The target is a YhcH/YjgK/YiaL family protein from Phycisphaerales.

Target sequence: MIVDVLNRADYLKNLGPNFQTALAFLNKPRLDELEDDRYDLHGDDVFAIVQTYMTKPVDQRKWEAHKKYLDIQYIISGHEHIGYTQLSMVKPLVPYDAKKEIAFFKGEPGLGSFIPMKAGMFMVLGPQDAHMPSVTLTVPEEVRKIVVKVAVEPTVYPK

Starting minibinder sequence: NNGMTPAEARAAVRRMNREERAAFFERMLAEARGVTEADQALYDHFRDHGMPEILADYLIELLER

Predicted starting complex, target first:
């Protein structure tokens, strides 16, 4: 798991060509003018999803994880918390669905670190990371987010 | 459902506003039979993260079960 601001993300280029493609997209001007949609960036290896939604309290969210792709979750506007924990700390709730590329998990009350995320910040989440996105600790808020999906390959994660 | 294909459902939701989409999806889910806890979790996830075309595809799959 990585948390940082986009204007300091240059080091992600060292993780391989797919991260370079992801960063090139995120550094484009006028990202806030993209429609909510899927954008194919490089075959099946890199794509982006632009989303708009309302945040919800923890008790209305589930832990989730992916297997085939890493997430780069970039906040365009608004504020949310993203919960993070190691996948070993959660228990299965909904089995992995290969078509939807997601599994859901449950955790004990109070599990995880809830990281405040705002415009210009990003989080990188690998298959070993359980996350709970779109959380508010206060009142519901509208968030616009880009999730860049980067295919898991040995050369993308050298170690 | 009313014999709508996934492609037709995706085209329809692209023309809807947020409120129209919510009503449309709630009606489709209410018509589905045998909705499991897993189905509800996927529905909630797609609804709550602004994925209307994926949700439309998914609801057509549920209605065809």

All structures and binding outcomes described here are computational predictions, not measurements.

## Mutant 1: H45F

H45F is expected to reduce affinity sharply relative to the starting design, the first incumbent. In binder helix 3, His45 hydrogen-bonds to target Glu64 and packs against target Ile102 and Phe104. Phenylalanine keeps a ring but cannot make that hydrogen bond, which may be why the mutant has no reliable binding pose.

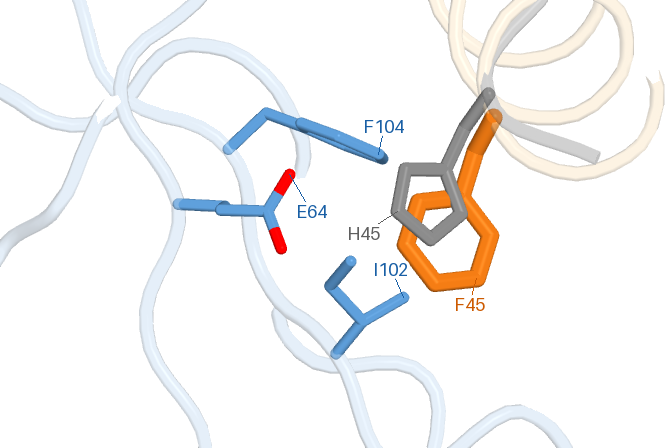
H45F beside target Glu64, Ile102 and Phe104, with the old side chain gray, the new one orange and target residues blue. In every panel, a dashed line is a polar contact in that particular model; some don't hold up in repeat predictions, and the text doesn't count them.

## Mutant 2: E61L

For E61L, the predicted effect is strongly negative. Glu61, in binder helix 4, forms salt bridges with target Lys99 and Lys100. Leucine offers these lysines no countercharge, a plausible reason the binder can no longer be placed with confidence.

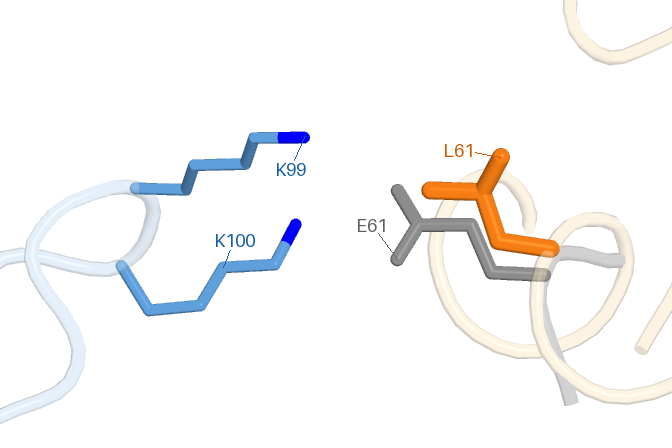
E61L with target Lys99 and Lys100.

## Mutant 3: H45E and D48E

Together, H45E and D48E are expected to reduce affinity greatly. In binder helix 3, the first change replaces the partner of target Glu64 with a like charge. The second lengthens Asp48, which forms salt bridges with target Lys56 and Arg61. The pose becomes uncertain, and either change could be responsible.

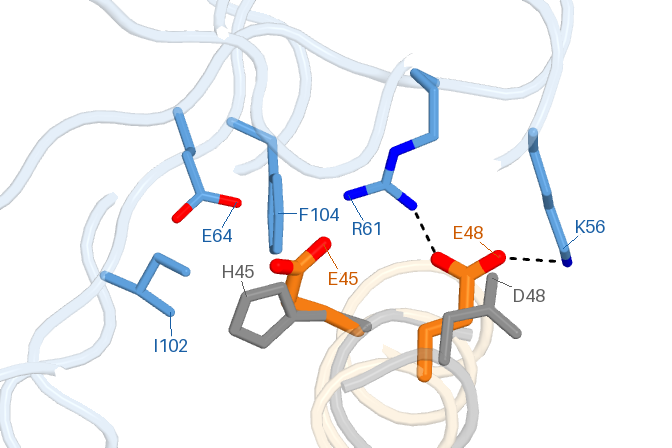
H45E and D48E with target Lys56, Arg61, Glu64, Ile102 and Phe104.

## Mutant 4: L42V and H45W

Pairing L42V with H45W has a large negative predicted effect. Leu42, in binder helix 3, packs against target Lys100 and Phe104. Valine has less reach, while tryptophan may be too bulky to reproduce histidine's fit beside target Glu64. No dependable pose emerges, and the two effects cannot be separated.

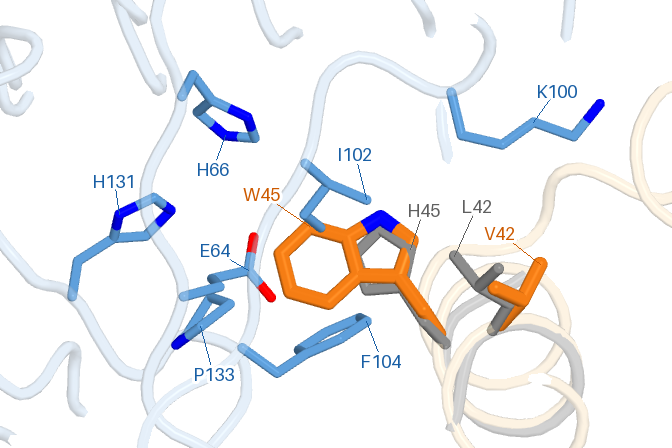
L42V and H45W laid onto the earlier design's pose, with target residues including Glu64, Lys100, Ile102 and Phe104.

## Mutant 5: A38R and A41K

A38R with A41K is expected to reduce affinity severely. In binder helix 3, Ala38 grazes target Val94 and Ala41 rests against target Phe104. Long, charged side chains may suit this hydrophobic surface poorly, but the mutant's placement is too uncertain to show which one causes trouble.

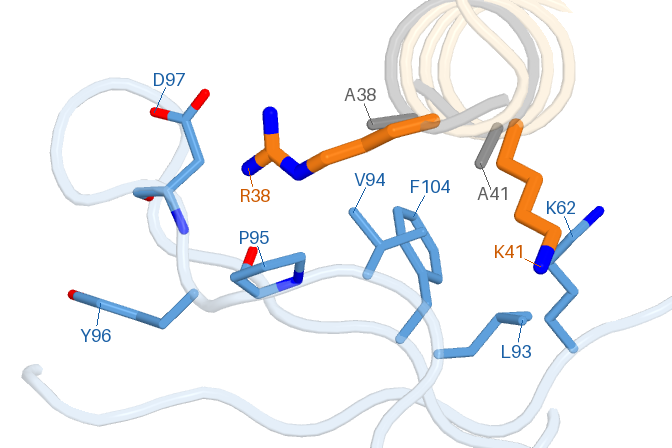
A38R and A41K laid onto the earlier design's pose, with target residues including Val94 and Phe104.

## Mutant 6: E37F and E61D

The predicted effect of E37F plus E61D is strongly negative. Glu37, in binder helix 3, only brushes target Leu93, and phenylalanine yields no trustworthy pose in this pairing. Aspartate at binder position 61 keeps the charge but may be too short for target Lys99 and Lys100. Neither change is isolated here.

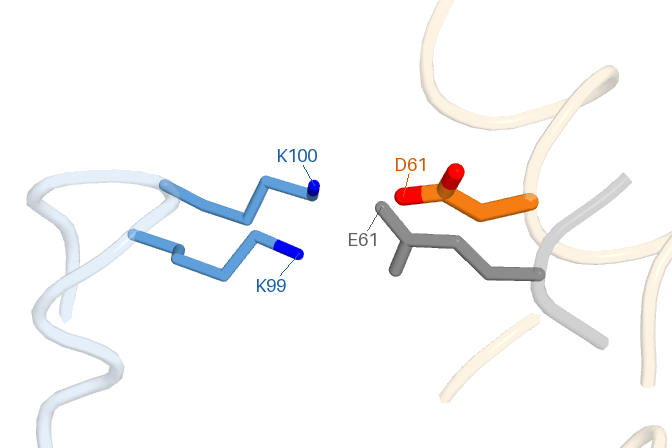
E61D laid onto the earlier design's pose, with target Lys99 and Lys100.

## Mutant 7: E61Y

E61Y is expected to reduce affinity by a wide margin. Tyrosine can hydrogen-bond, but it cannot replace the salt bridges to target Lys99 and Lys100, and the binding mode is unresolved. The substitutions at binder position 61 together suggest a need for negative charge, possibly at glutamate's length.

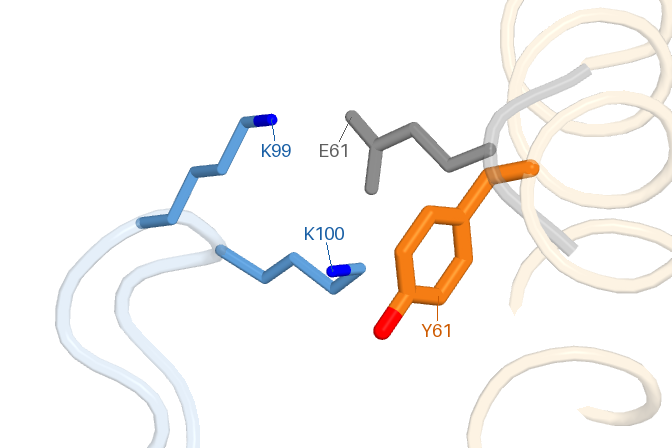
E61Y with target Lys99 and Lys100.

## Mutant 8: H49N

H49N is expected to enhance affinity, and this mutant becomes the incumbent. His49, in binder helix 3, packs against target Tyr53 and hydrogen-bonds to target Ser134. Asparagine keeps the Ser134 bond and trades the packing for a backbone hydrogen bond with target Gln51. Binder Asp44 also gains a salt bridge to target Lys62. A compact amide appears to suit this polar site better than a ring.

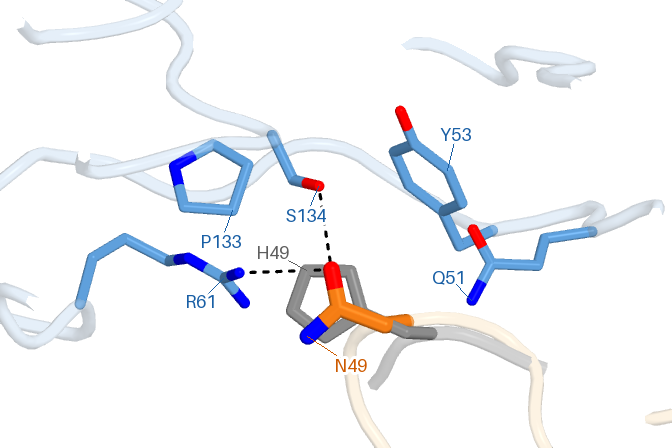
H49N with target Gln51, Tyr53, Arg61, Pro133 and Ser134.

## Mutant 9: A38S

Against the new incumbent, A38S has a negative predicted effect. Serine packs against target Val94, which alanine only skims, but the salt bridge between binder Asp44 and target Lys62 disappears. Closer contact here may slightly displace binder helix 3.

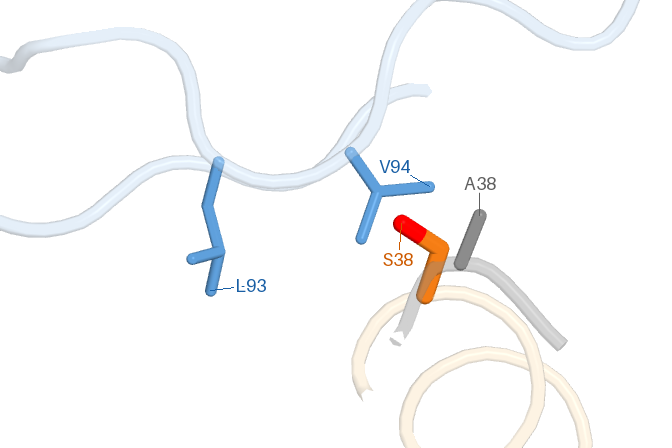
A38S with target Leu93 and Val94.

## Mutant 10: A38V

With A38V, the predicted effect is strongly negative. Alanine's light contact with target Val94 gives way to a complex with no credible pose. Valine branches close to the backbone and is less favorable in helices than alanine, so crowding or a disturbed binder helix could be the cause.

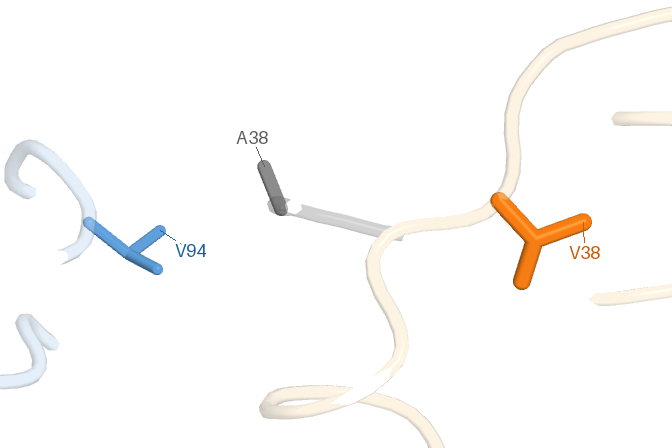
A38V laid onto the earlier design's pose, with target Val94.

## Mutant 11: A38M

A38M is expected to reduce affinity. Methionine goes beyond alanine's glancing contact to pack against target Val94 and Asp97, while binder Glu61 loses its salt bridge to target Lys100. As with serine, added packing comes with a loss elsewhere, suggesting that this position offers little to gain.

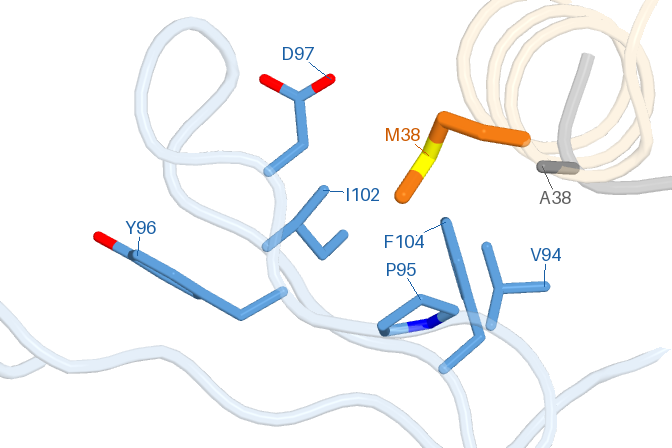
A38M with target residues including Val94 and Asp97.

## Mutant 12: R47E

The predicted effect of R47E is large and negative. Arg47, in binder helix 3, lies near the like-charged target Lys56, so an acid might seem a better partner. Yet the mutant has no convincing pose, and the contacts do not explain why.

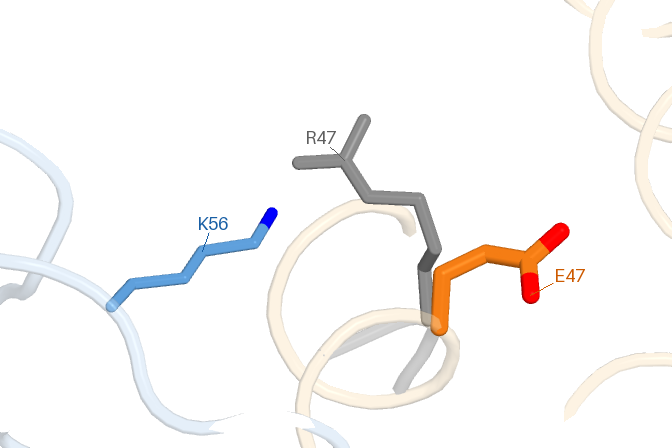
R47E with target Lys56.

## Mutant 13: D39E and F46Y

D39E and F46Y together are expected to enhance affinity, and both enter the incumbent. Both lie in binder helix 3. Position 39 makes no lasting target contact with either acid, while Tyr46 touches target Lys100 more lightly than phenylalanine does. Binder Met51 gains packing against target Gln51. A small repositioning may account for the benefit, but neither change can be credited alone.

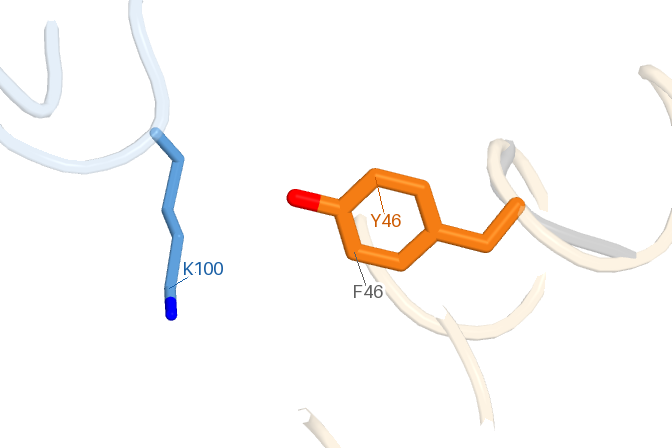
F46Y with target Lys100.

## Mutant 14: E53I

For E53I the predicted effect is positive, making it the incumbent. Glu53, in binder helix 4, sits near the like-charged target Asp37. Isoleucine packs against that residue instead, and binder Ile54 gains packing on target Ile49. The salt bridges from binder Asp44 to target Lys62 and from binder Asp48 to target Arg61 are lost. Relief of repulsion and the new packing presumably outweigh them.

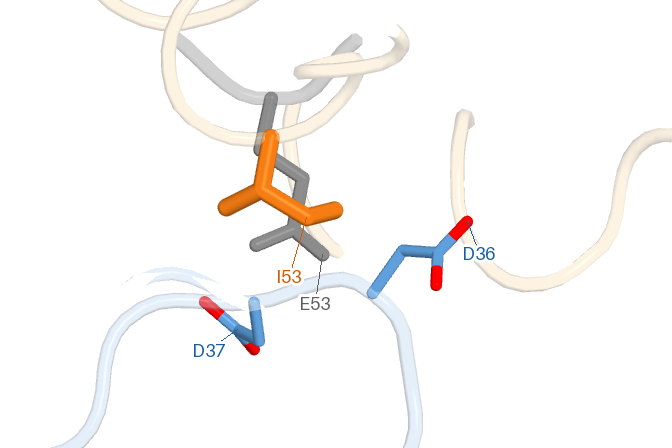
E53I with target Asp36 and Asp37.

## Mutant 15: N1M

N1M is expected to leave affinity essentially unchanged, so the incumbent stays. Neither asparagine nor methionine at the binder's N-terminus makes sustained contact with the target.

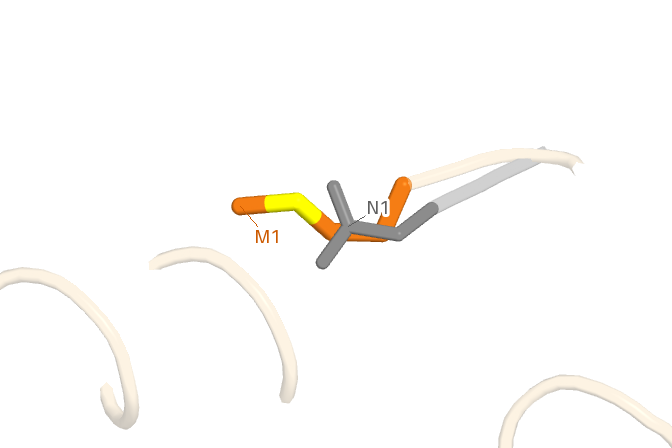
N1M, with no target residue close enough to be drawn.

## Mutant 16: R14K and A38S

The predicted effect of R14K with A38S is neutral, and neither is kept. In binder helix 1, lysine preserves arginine's salt bridge to target Asp37. Binder Ser38 now only brushes target Val94 and Pro95, much as alanine brushes Val94. Serine's earlier penalty may depend on the surrounding design, or the lysine may offset it.

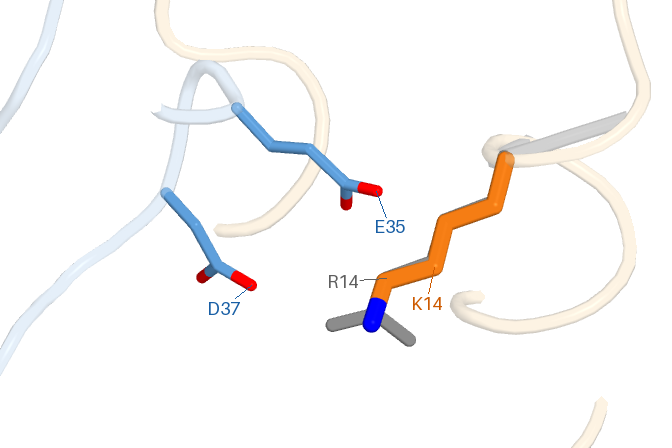
R14K with target Glu35 and Asp37.

## Mutant 17: R14A

R14A is expected to reduce affinity. Alanine loses the salt bridge to target Asp37 and makes no stable contact in its place. Alongside the lysine-containing mutant, this suggests that binder position 14 needs a long, positive side chain.

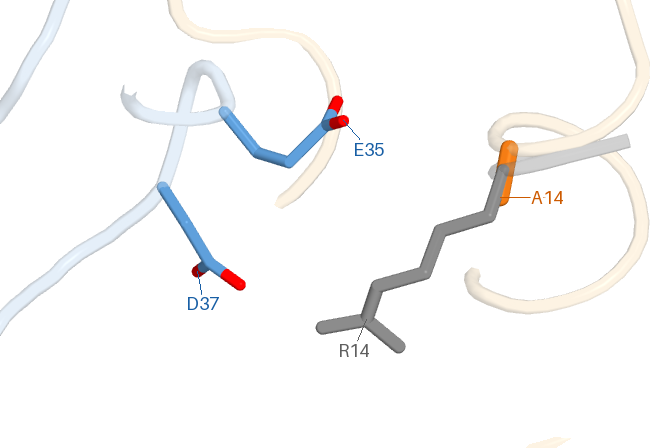
R14A with target Glu35 and Asp37.

## Mutant 18: A32V

A32V has a negligible predicted effect and is not carried forward. This binder loop position has no persistent target contact as either alanine or valine.

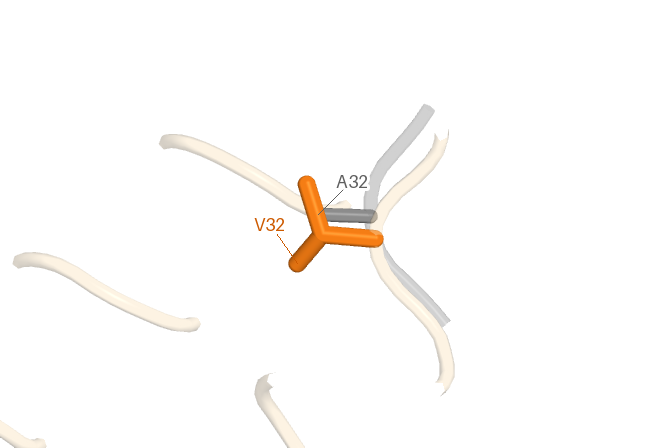
A32V, with no target residue close enough to be drawn.

## Mutant 19: I54S

I54S is expected to reduce affinity substantially. Ile54, in binder helix 4, packs against target Ile49, whereas the small, polar serine loses touch with the target. Binder Ile53 also leaves target Asp37, and binder Asp48 exchanges its backbone hydrogen bond with target Arg61 for a salt bridge. The hydrophobic contact appears to hold this part of the binder in place.

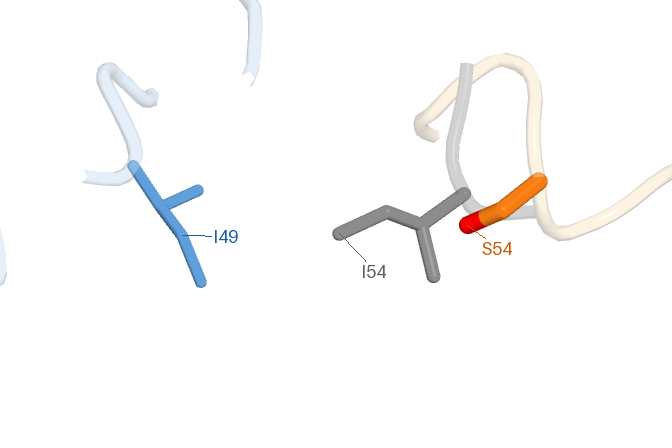
I54S with target Ile49.

## What the predictions favor

The best design is mutant 14, which carries D39E, F46Y, H49N and E53I. Its interface is confidently modelled, and it is expected to enhance affinity greatly over the starting design.

Final sequence: NNGMTPAEARAAVRRMNREERAAFFERMLAEARGVTEAEQALYDHYRDNGMPIILADYLIELLER

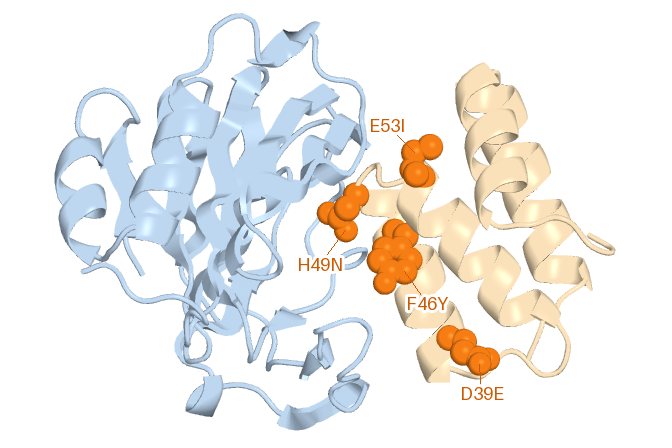
The final complex, with the target pale blue, the binder pale orange and side chains that differ from the start shown as orange spheres.

In binder helix 3, the predictions favor histidine at 45, which combines a hydrogen bond to target Glu64 with packing on target Ile102 and Phe104. Binder Ala41 and Leu42 also cover Phe104, and binder Asp48 pairs with target Lys56, although these were changed only in combinations. Position 49 favors a compact amide that bonds with target Gln51 and Ser134.

In binder helix 4, they favor isoleucine over an acid at 53, a hydrophobic side chain at 54 against target Ile49, and glutamate at 61 facing target Lys100. Binder Met51 adds packing on target Ile49 and Gln51, and binder Tyr58 on target Lys100. In helix 1, position 14 favors a long basic residue opposite target Asp37.

The predictions argue against enlarging binder Ala38, replacing His45, removing the charges at 14 or 61, and putting a small polar residue at 54. They also argue against reversing the charge of binder Arg47, despite its apparent repulsion with target Lys56.